The target is the HepT family RNase toxin of a type VII toxin-antitoxin system from an unclassified Luteococcus.

Target sequence: MSPRSLSPQVVLQKLTQMAKLLDALDDIGPVDRQRLDADPILRLALERVVTQLVDLAIDVNMHVVTSAGHGSVVPADGKESFAAAARVGLLDEPLASQLSLSVGLRNVVVHDYLALDEQLFLTGVHLAREQYRDYVRQVSTWIQRA

Starting minibinder: MTKLEKAVKSFNDKKKEVREIIGSLKTPEEAYEEYDELLALDNVALLRAAAAGDKEKAEEILEEGVKVLEKLAKKKEELKKAQQ

The two are predicted to dock like this:
Amino acid sequence: MSPRSLSPQVVLQKLTQMAKLLDALDDIGPVDRQRLDADPILRLALERVVTQLVDLAIDVNMHVVTSAGHGSVVPADGKESFAAAARVGLLDEPLASQLSLSVGLRNVVVHDYLALDEQLFLTGVHLAREQYRDYVRQVSTWIQRA
Amino acid sequence: MTKLEKAVKSFNDKKKEVREIIGSLKTPEEAYEEYDELLALDNVALLRAAAAGDKEKAEEILEEGVKVLEKLAKKKEELKKAQQ
Repeated sequence: MSPRSLSPQVVLQKLTQMAKLLDALDDIGPVDRQRLDADPILRLALERVVTQLVDLAIDVNMHVVTSAGHGSVVPADGKESFAAAARVGLLDEPLASQLSLSVGLRNVVVHDYLALDEQLFLTGVHLAREQYRDYVRQVSTWIQRA
Repeated sequence: MTKLEKAVKSFNDKKKEVREIIGSLKTPEEAYEEYDELLALDNVALLRAAAAGDKEKAEEILEEGVKVLEKLAKKKEELKKAQQ
């Protein structure tokens, strides 16, 4: 009989930070193209918030997947971590598929600030807000049942 | 580059450095504790400072984050050496 190596405290700490980031996104009010163009610090801060949301979720995915699995398949990257999260039941498959796309956005933001279209970025921020709220909900439910 | 752009780049570079060190560690605890240590930047405060137009506060927050990551890099590098 093998005890689980999962740390619920680690998962809950990361979910708490994700919730604080999501709350801050809600609290600053609507961000449209005009506001984004008028405030270059806001653009950079939003990039950091989205990056942190994605990185936190990948960290949670990796923690859970390596704790729940028998060690033969470690996700190769952040996108595969979401697919693995769905396979172990951490997330439903539709959400995992949607969130794996945000890894692509995060990678563009981290590596090529000047190439990213402003409207595409803003659309990504709006989608991430809803999708990562659902992530927190699904993972919270999962950890309570684990 | 502007002062703010330099601050963002410095933070991102140090974060990548720390993540690379953590990725070379051999134990699951070390690999999965990086949120508490790597993400010491208060992004909530950064976003709120940016929304308020307080560039000096945003720069201060980013510079403090770099200092935290420098300390984490040193701590994790010592752990890596101890494993060798």

All structures and binding outcomes here come from computational prediction, and none has been measured in an assay.

The first step swaps N43->I in the binder's second helix. In silico, affinity declines sharply. The asparagine packs against target R48 and hydrogen-bonds to target Q52, whereas the variant cannot be placed on the target with confidence. Isoleucine's side chain cannot hydrogen-bond, which suggests that this site needs a polar group.

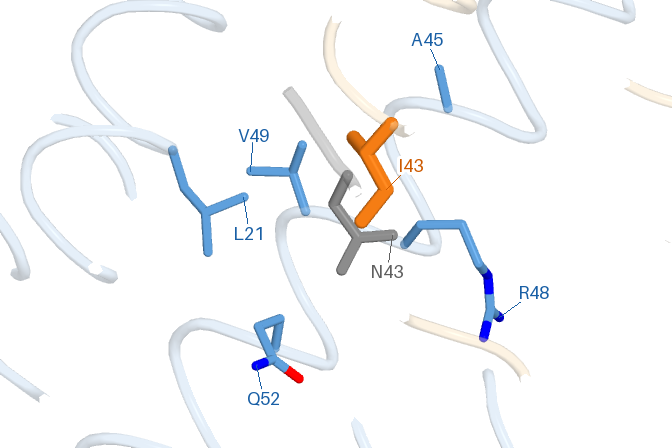
N43->I beside target R48 and Q52, with the old side chain in gray, the new one in orange and target residues in blue. Each close-up shows one of several predicted models, with close polar atoms joined by dashes; the text follows the consensus of the predictions, so the two can differ.

Once Y35->K is introduced in the same helix, the binder is predicted to bind more tightly. The tyrosine only grazes target D59, while lysine forms a salt bridge with it, a plausible source of the gain. The pose also shifts, bringing binder L38 against target R48 and binder L46 against target I41. This variant becomes the baseline.

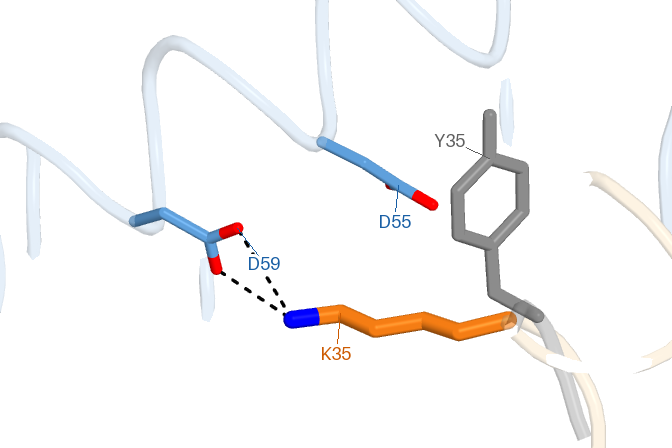
Y35->K near target D55 and D59, with the old binder laid onto the new pose.

The next swap is binder R48->S, and predicted binding worsens. The arginine lies against target A24 and D27 and pairs with the latter's negative charge. Serine, short and neutral, keeps no steady contact, so the baseline retains arginine.

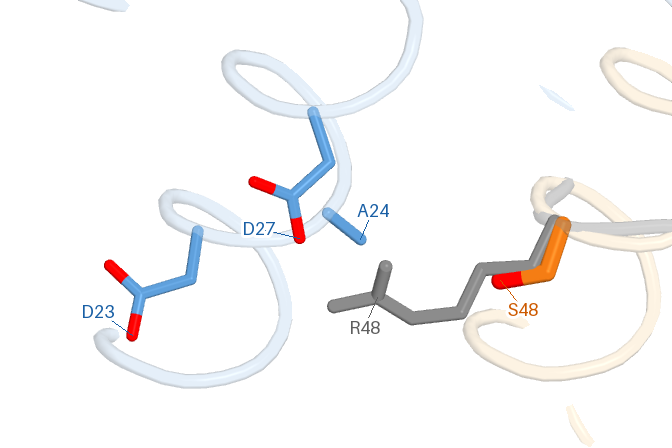
Binder R48->S near target A24 and D27.

By the model's reckoning, combining K15->G, L38->I and N43->D gives a weaker binder than the baseline. Position 15, in the first helix, has no steady contact before or after. Binder L38 packs on target R48, T51 and Q52, but isoleucine merely brushes Q52. Binder D43 keeps the hydrogen bond to Q52 and gains a salt bridge with target R48, while binder E37 loses its own. The new charge pair may only replace an old one, though no single swap can be blamed. None is kept.

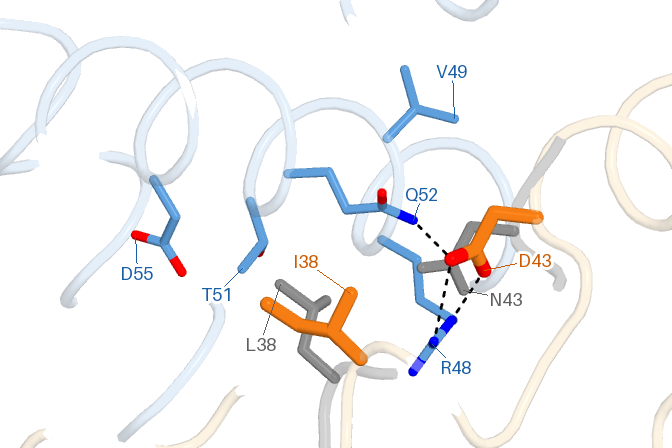
N43->D and L38->I near target R48, T51 and Q52.

With E34->D in the second helix, computed affinity improves greatly. The glutamate forms a salt bridge with target R106 and a hydrogen bond to target H111, and the shorter aspartate holds neither. Elsewhere, binder K35 now packs on target D55 and binder L39 on target Q52. The helix may seat better, but the contacts do not clearly explain so large a gain. The swap joins K35 in the baseline.

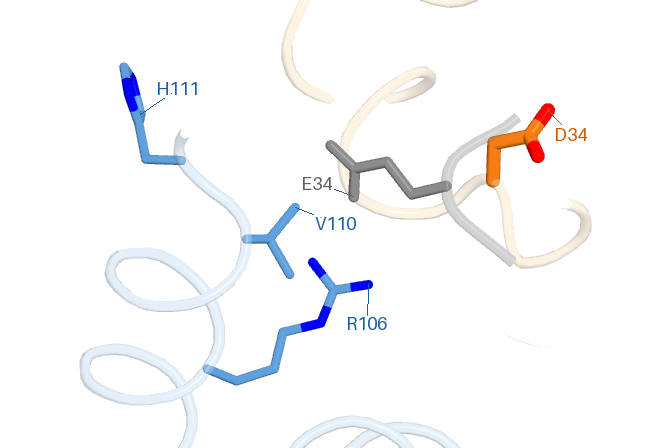
E34->D near target R106 and H111.

Once K35->Y restores the tyrosine, the binder is expected to be much weaker. Lysine's contacts with target D55 and D59 give way to ring packing on target K14 and L56. The pose shifts, and binder K15 comes close to the like charge of target R48. This baseline appears to rely on a positive charge facing the acidic patch, and K35 stays.

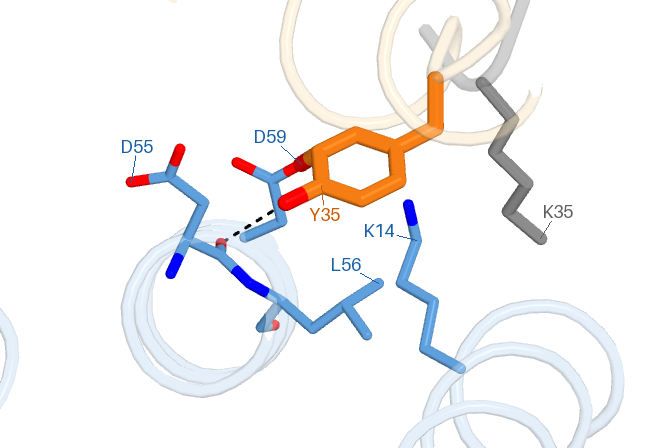
K35->Y near target K14, D55, L56 and D59, with the old binder laid onto the new pose.

The following step combines L4->I, L38->G and R48->M, and modelled binding worsens. Binder position 4 packs on target I41 either way. Glycine at 38 keeps the backbone hydrogen bond to target R48 but has no side chain to pack, and it generally destabilizes helices. Methionine still covers target A24 and D27 without the salt bridge. Either loss could matter, and the set is dropped.

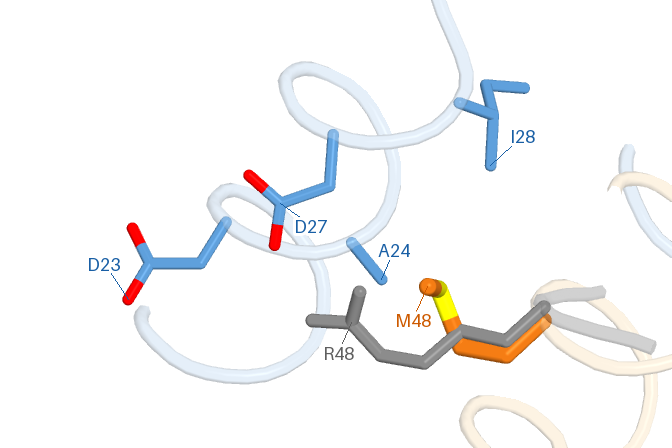
Binder R48->M near target A24 and D27.

By the model's reckoning, L62->K in the third helix makes a far weaker binder than the baseline. The leucine only skims target I41 and L44, yet the variant has no reliable pose. Such light contact does not explain the loss, and the baseline is unchanged.

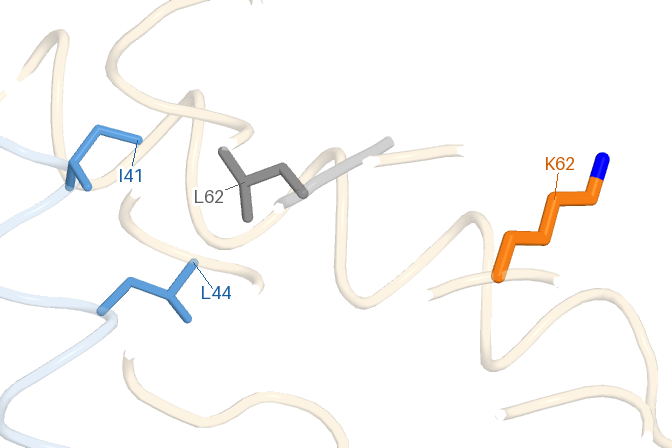
L62->K near target I41 and L44, with the variant laid onto the earlier design's pose.

In silico, the L38->K variant's affinity declines. Lysine keeps the backbone hydrogen bond to target R48 and gains a salt bridge with target D55, but it gives up leucine's packing and approaches the positive target R106. Binder K35 and L39 also lose packing. The added charge pair seems not to repay these costs, so leucine stays.

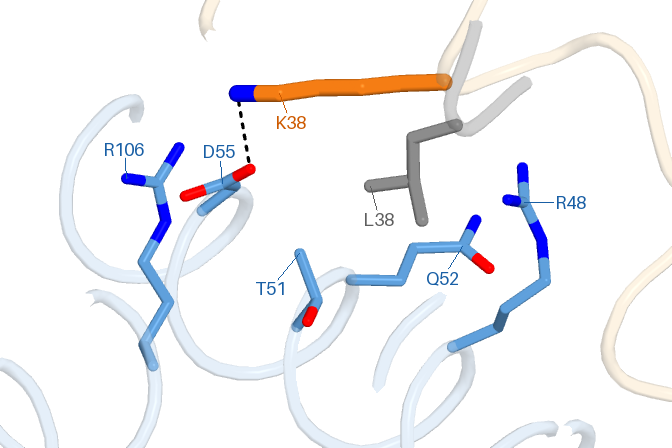
L38->K near target R48, Q52, D55 and R106.

Once V8->I, N43->D and L47->I are introduced together, predicted binding is much weaker. Binder I8 adds target P40 to its contact with I41. Binder D43 again pairs with target R48 as binder E37 lets go. Binder L47 fills a hydrophobic pocket of target A24, L25, I28, A45, L46 and V49, where isoleucine, branching nearer the backbone, misses L25 and L46. Poorer filling is a plausible cause, though it is not isolated. All three swaps are discarded.

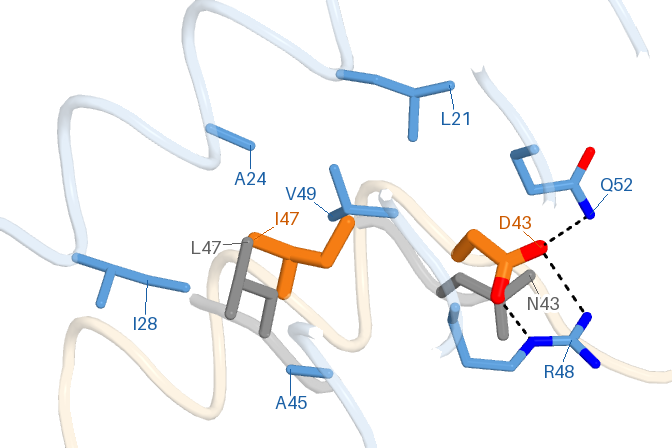
L47->I and N43->D near target A24, I28, A45, R48, V49 and Q52.

Next comes K35->V, for which computed binding worsens greatly. Valine makes no steady contact in place of lysine's with target D55 and D59. The pose shifts, and binder L38 and L39 leave target Q52. This again suggests that lysine holds the baseline in position, and it is retained.

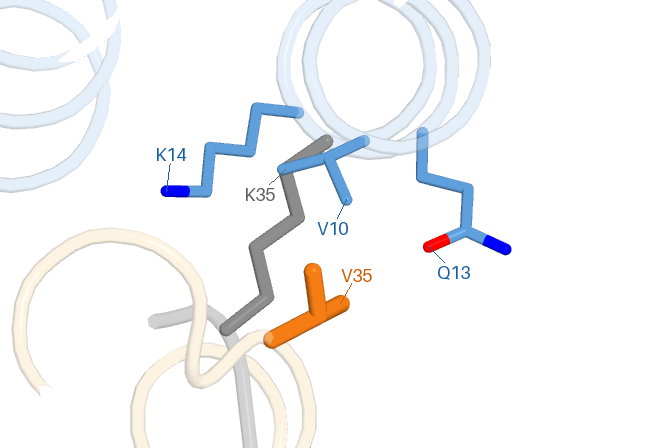
K35->V near target V10, Q13 and K14, with the old binder laid onto the new pose.

By the model's reckoning, the K16->H variant binds about as well as the baseline. This first-helix lysine hardly reaches target D112, and histidine has no steady contact, so the position seems peripheral. The swap is not carried forward.

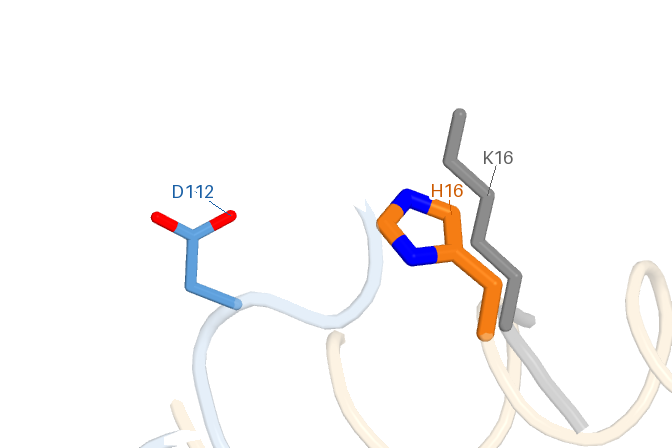
K16->H near target D112.

With K35->E, E37->I and A51->E together, predicted affinity falls steeply. Binder E35 abandons target D55 and D59, as like charges would suggest, and only grazes target K14. Binder I37 loses the salt bridge and backbone hydrogen bond to target R48, while position 51 still packs on target I28. The pose shifts, the separate effects cannot be resolved, and the baseline stands.

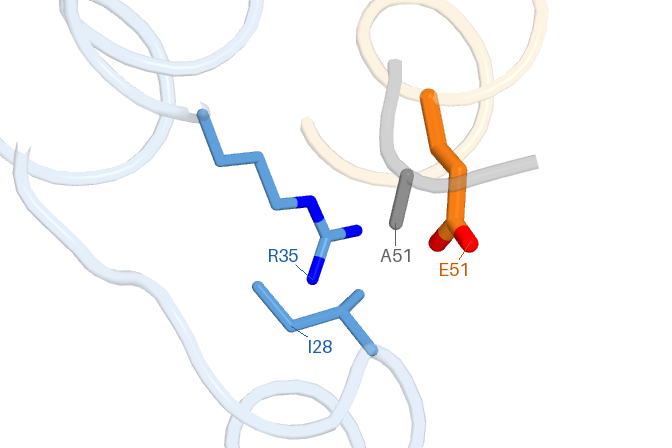
A51->E near target I28 and R35.

Once E37->K, L38->F and A50->Q are introduced, the modelled binder is far weaker. In the baseline, E37 and L38 engage target R48, and A50 sits against target I41 and L42. The variant has no dependable pose, so charge repulsion at 37 and crowding at 38 or 50 remain conjectures. The swaps are not kept.

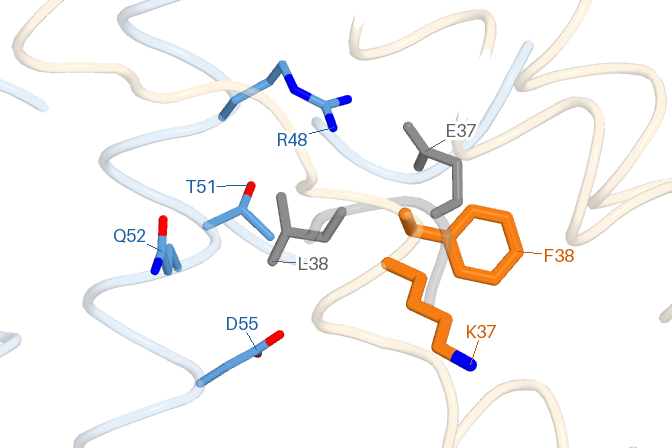
L38->F and E37->K near target R48, T51 and Q52, with the variant laid onto the earlier design's pose.

The next step combines D34->E, K35->Y and L62->K, and predicted binding improves. Neither E34 nor Y35 makes steady contact, while K62 packs on target L44, presumably through its hydrocarbon stem. The pose shifts: binder L4, V8 and F11 lose their packing, and salt bridges form from binder K3 to target D27 and from binder D36 to target K14. Two of these swaps were heavily penalized alone, so their effects seem to depend on the surrounding sequence and pose. This variant becomes the baseline.

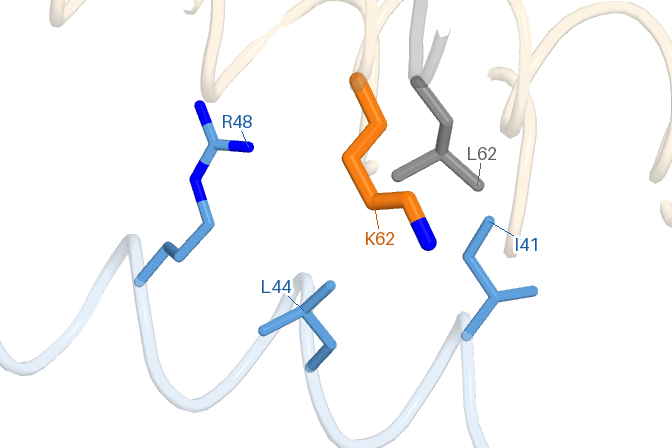
L62->K near target I41, L44 and R48.

By the model's reckoning, L47->R yields a far weaker binder than this baseline. Leucine occupies the pocket around target L25, I28 and V49, and with arginine the model finds no convincing placement. Burying a charge among nonpolar side chains is probably too costly, and leucine is retained.

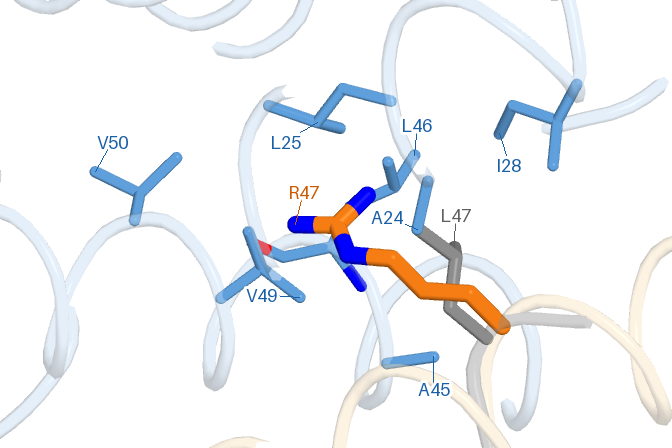
L47->R near target A24, L25, I28, A45, L46 and V49, with the variant laid onto the earlier design's pose.

The best design overall is therefore the one produced by D34->E, K35->Y and L62->K: MTKLEKAVKSFNDKKKEVREIIGSLKTPEEAYEEYDELLALDNVALLRAAAAGDKEKAEEIKEEGVKVLEKLAKKKEELKKAQQ

Because positions 34 and 35 have reverted, it differs from the start only by L62->K. It has a confidently modelled interface and is predicted to bind far better than the start. The same swap thus helps greatly alongside E34 and Y35 and hurts greatly alongside D34 and K35.

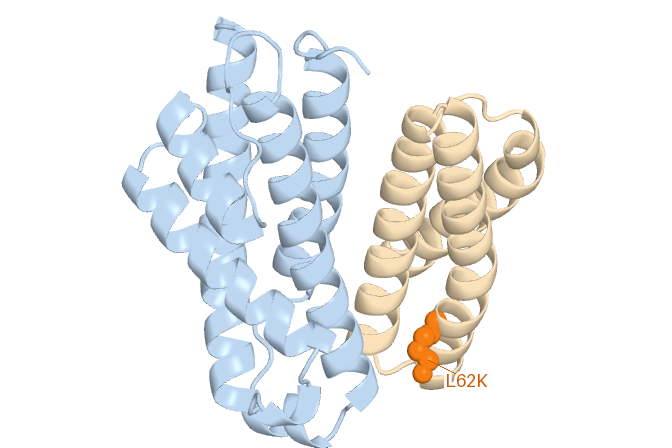
The final complex, with the target in pale blue, the binder in pale orange and the side chain that differs from the start as orange spheres.

For this target, the predictions favor an interface carried by the binder's second helix. Binder position 47 suits a leucine that fills the hydrophobic pocket, flanked by V44, L46 and small residues at 50 and 51. Position 43 suits asparagine, hydrogen-bonding to target R48 and Q52, and position 48 suits arginine, which both packs and pairs with target D27. Other preferences depend on the pose: lysine at 35 is favored while the binder engages target D55 and D59, and lysine at 62, against target L44, is favored alongside E34 and Y35. The predictions argue against a charge in the pocket, a hydrophobic residue at 43, a short side chain at 48, and trading good packing for an extra salt bridge.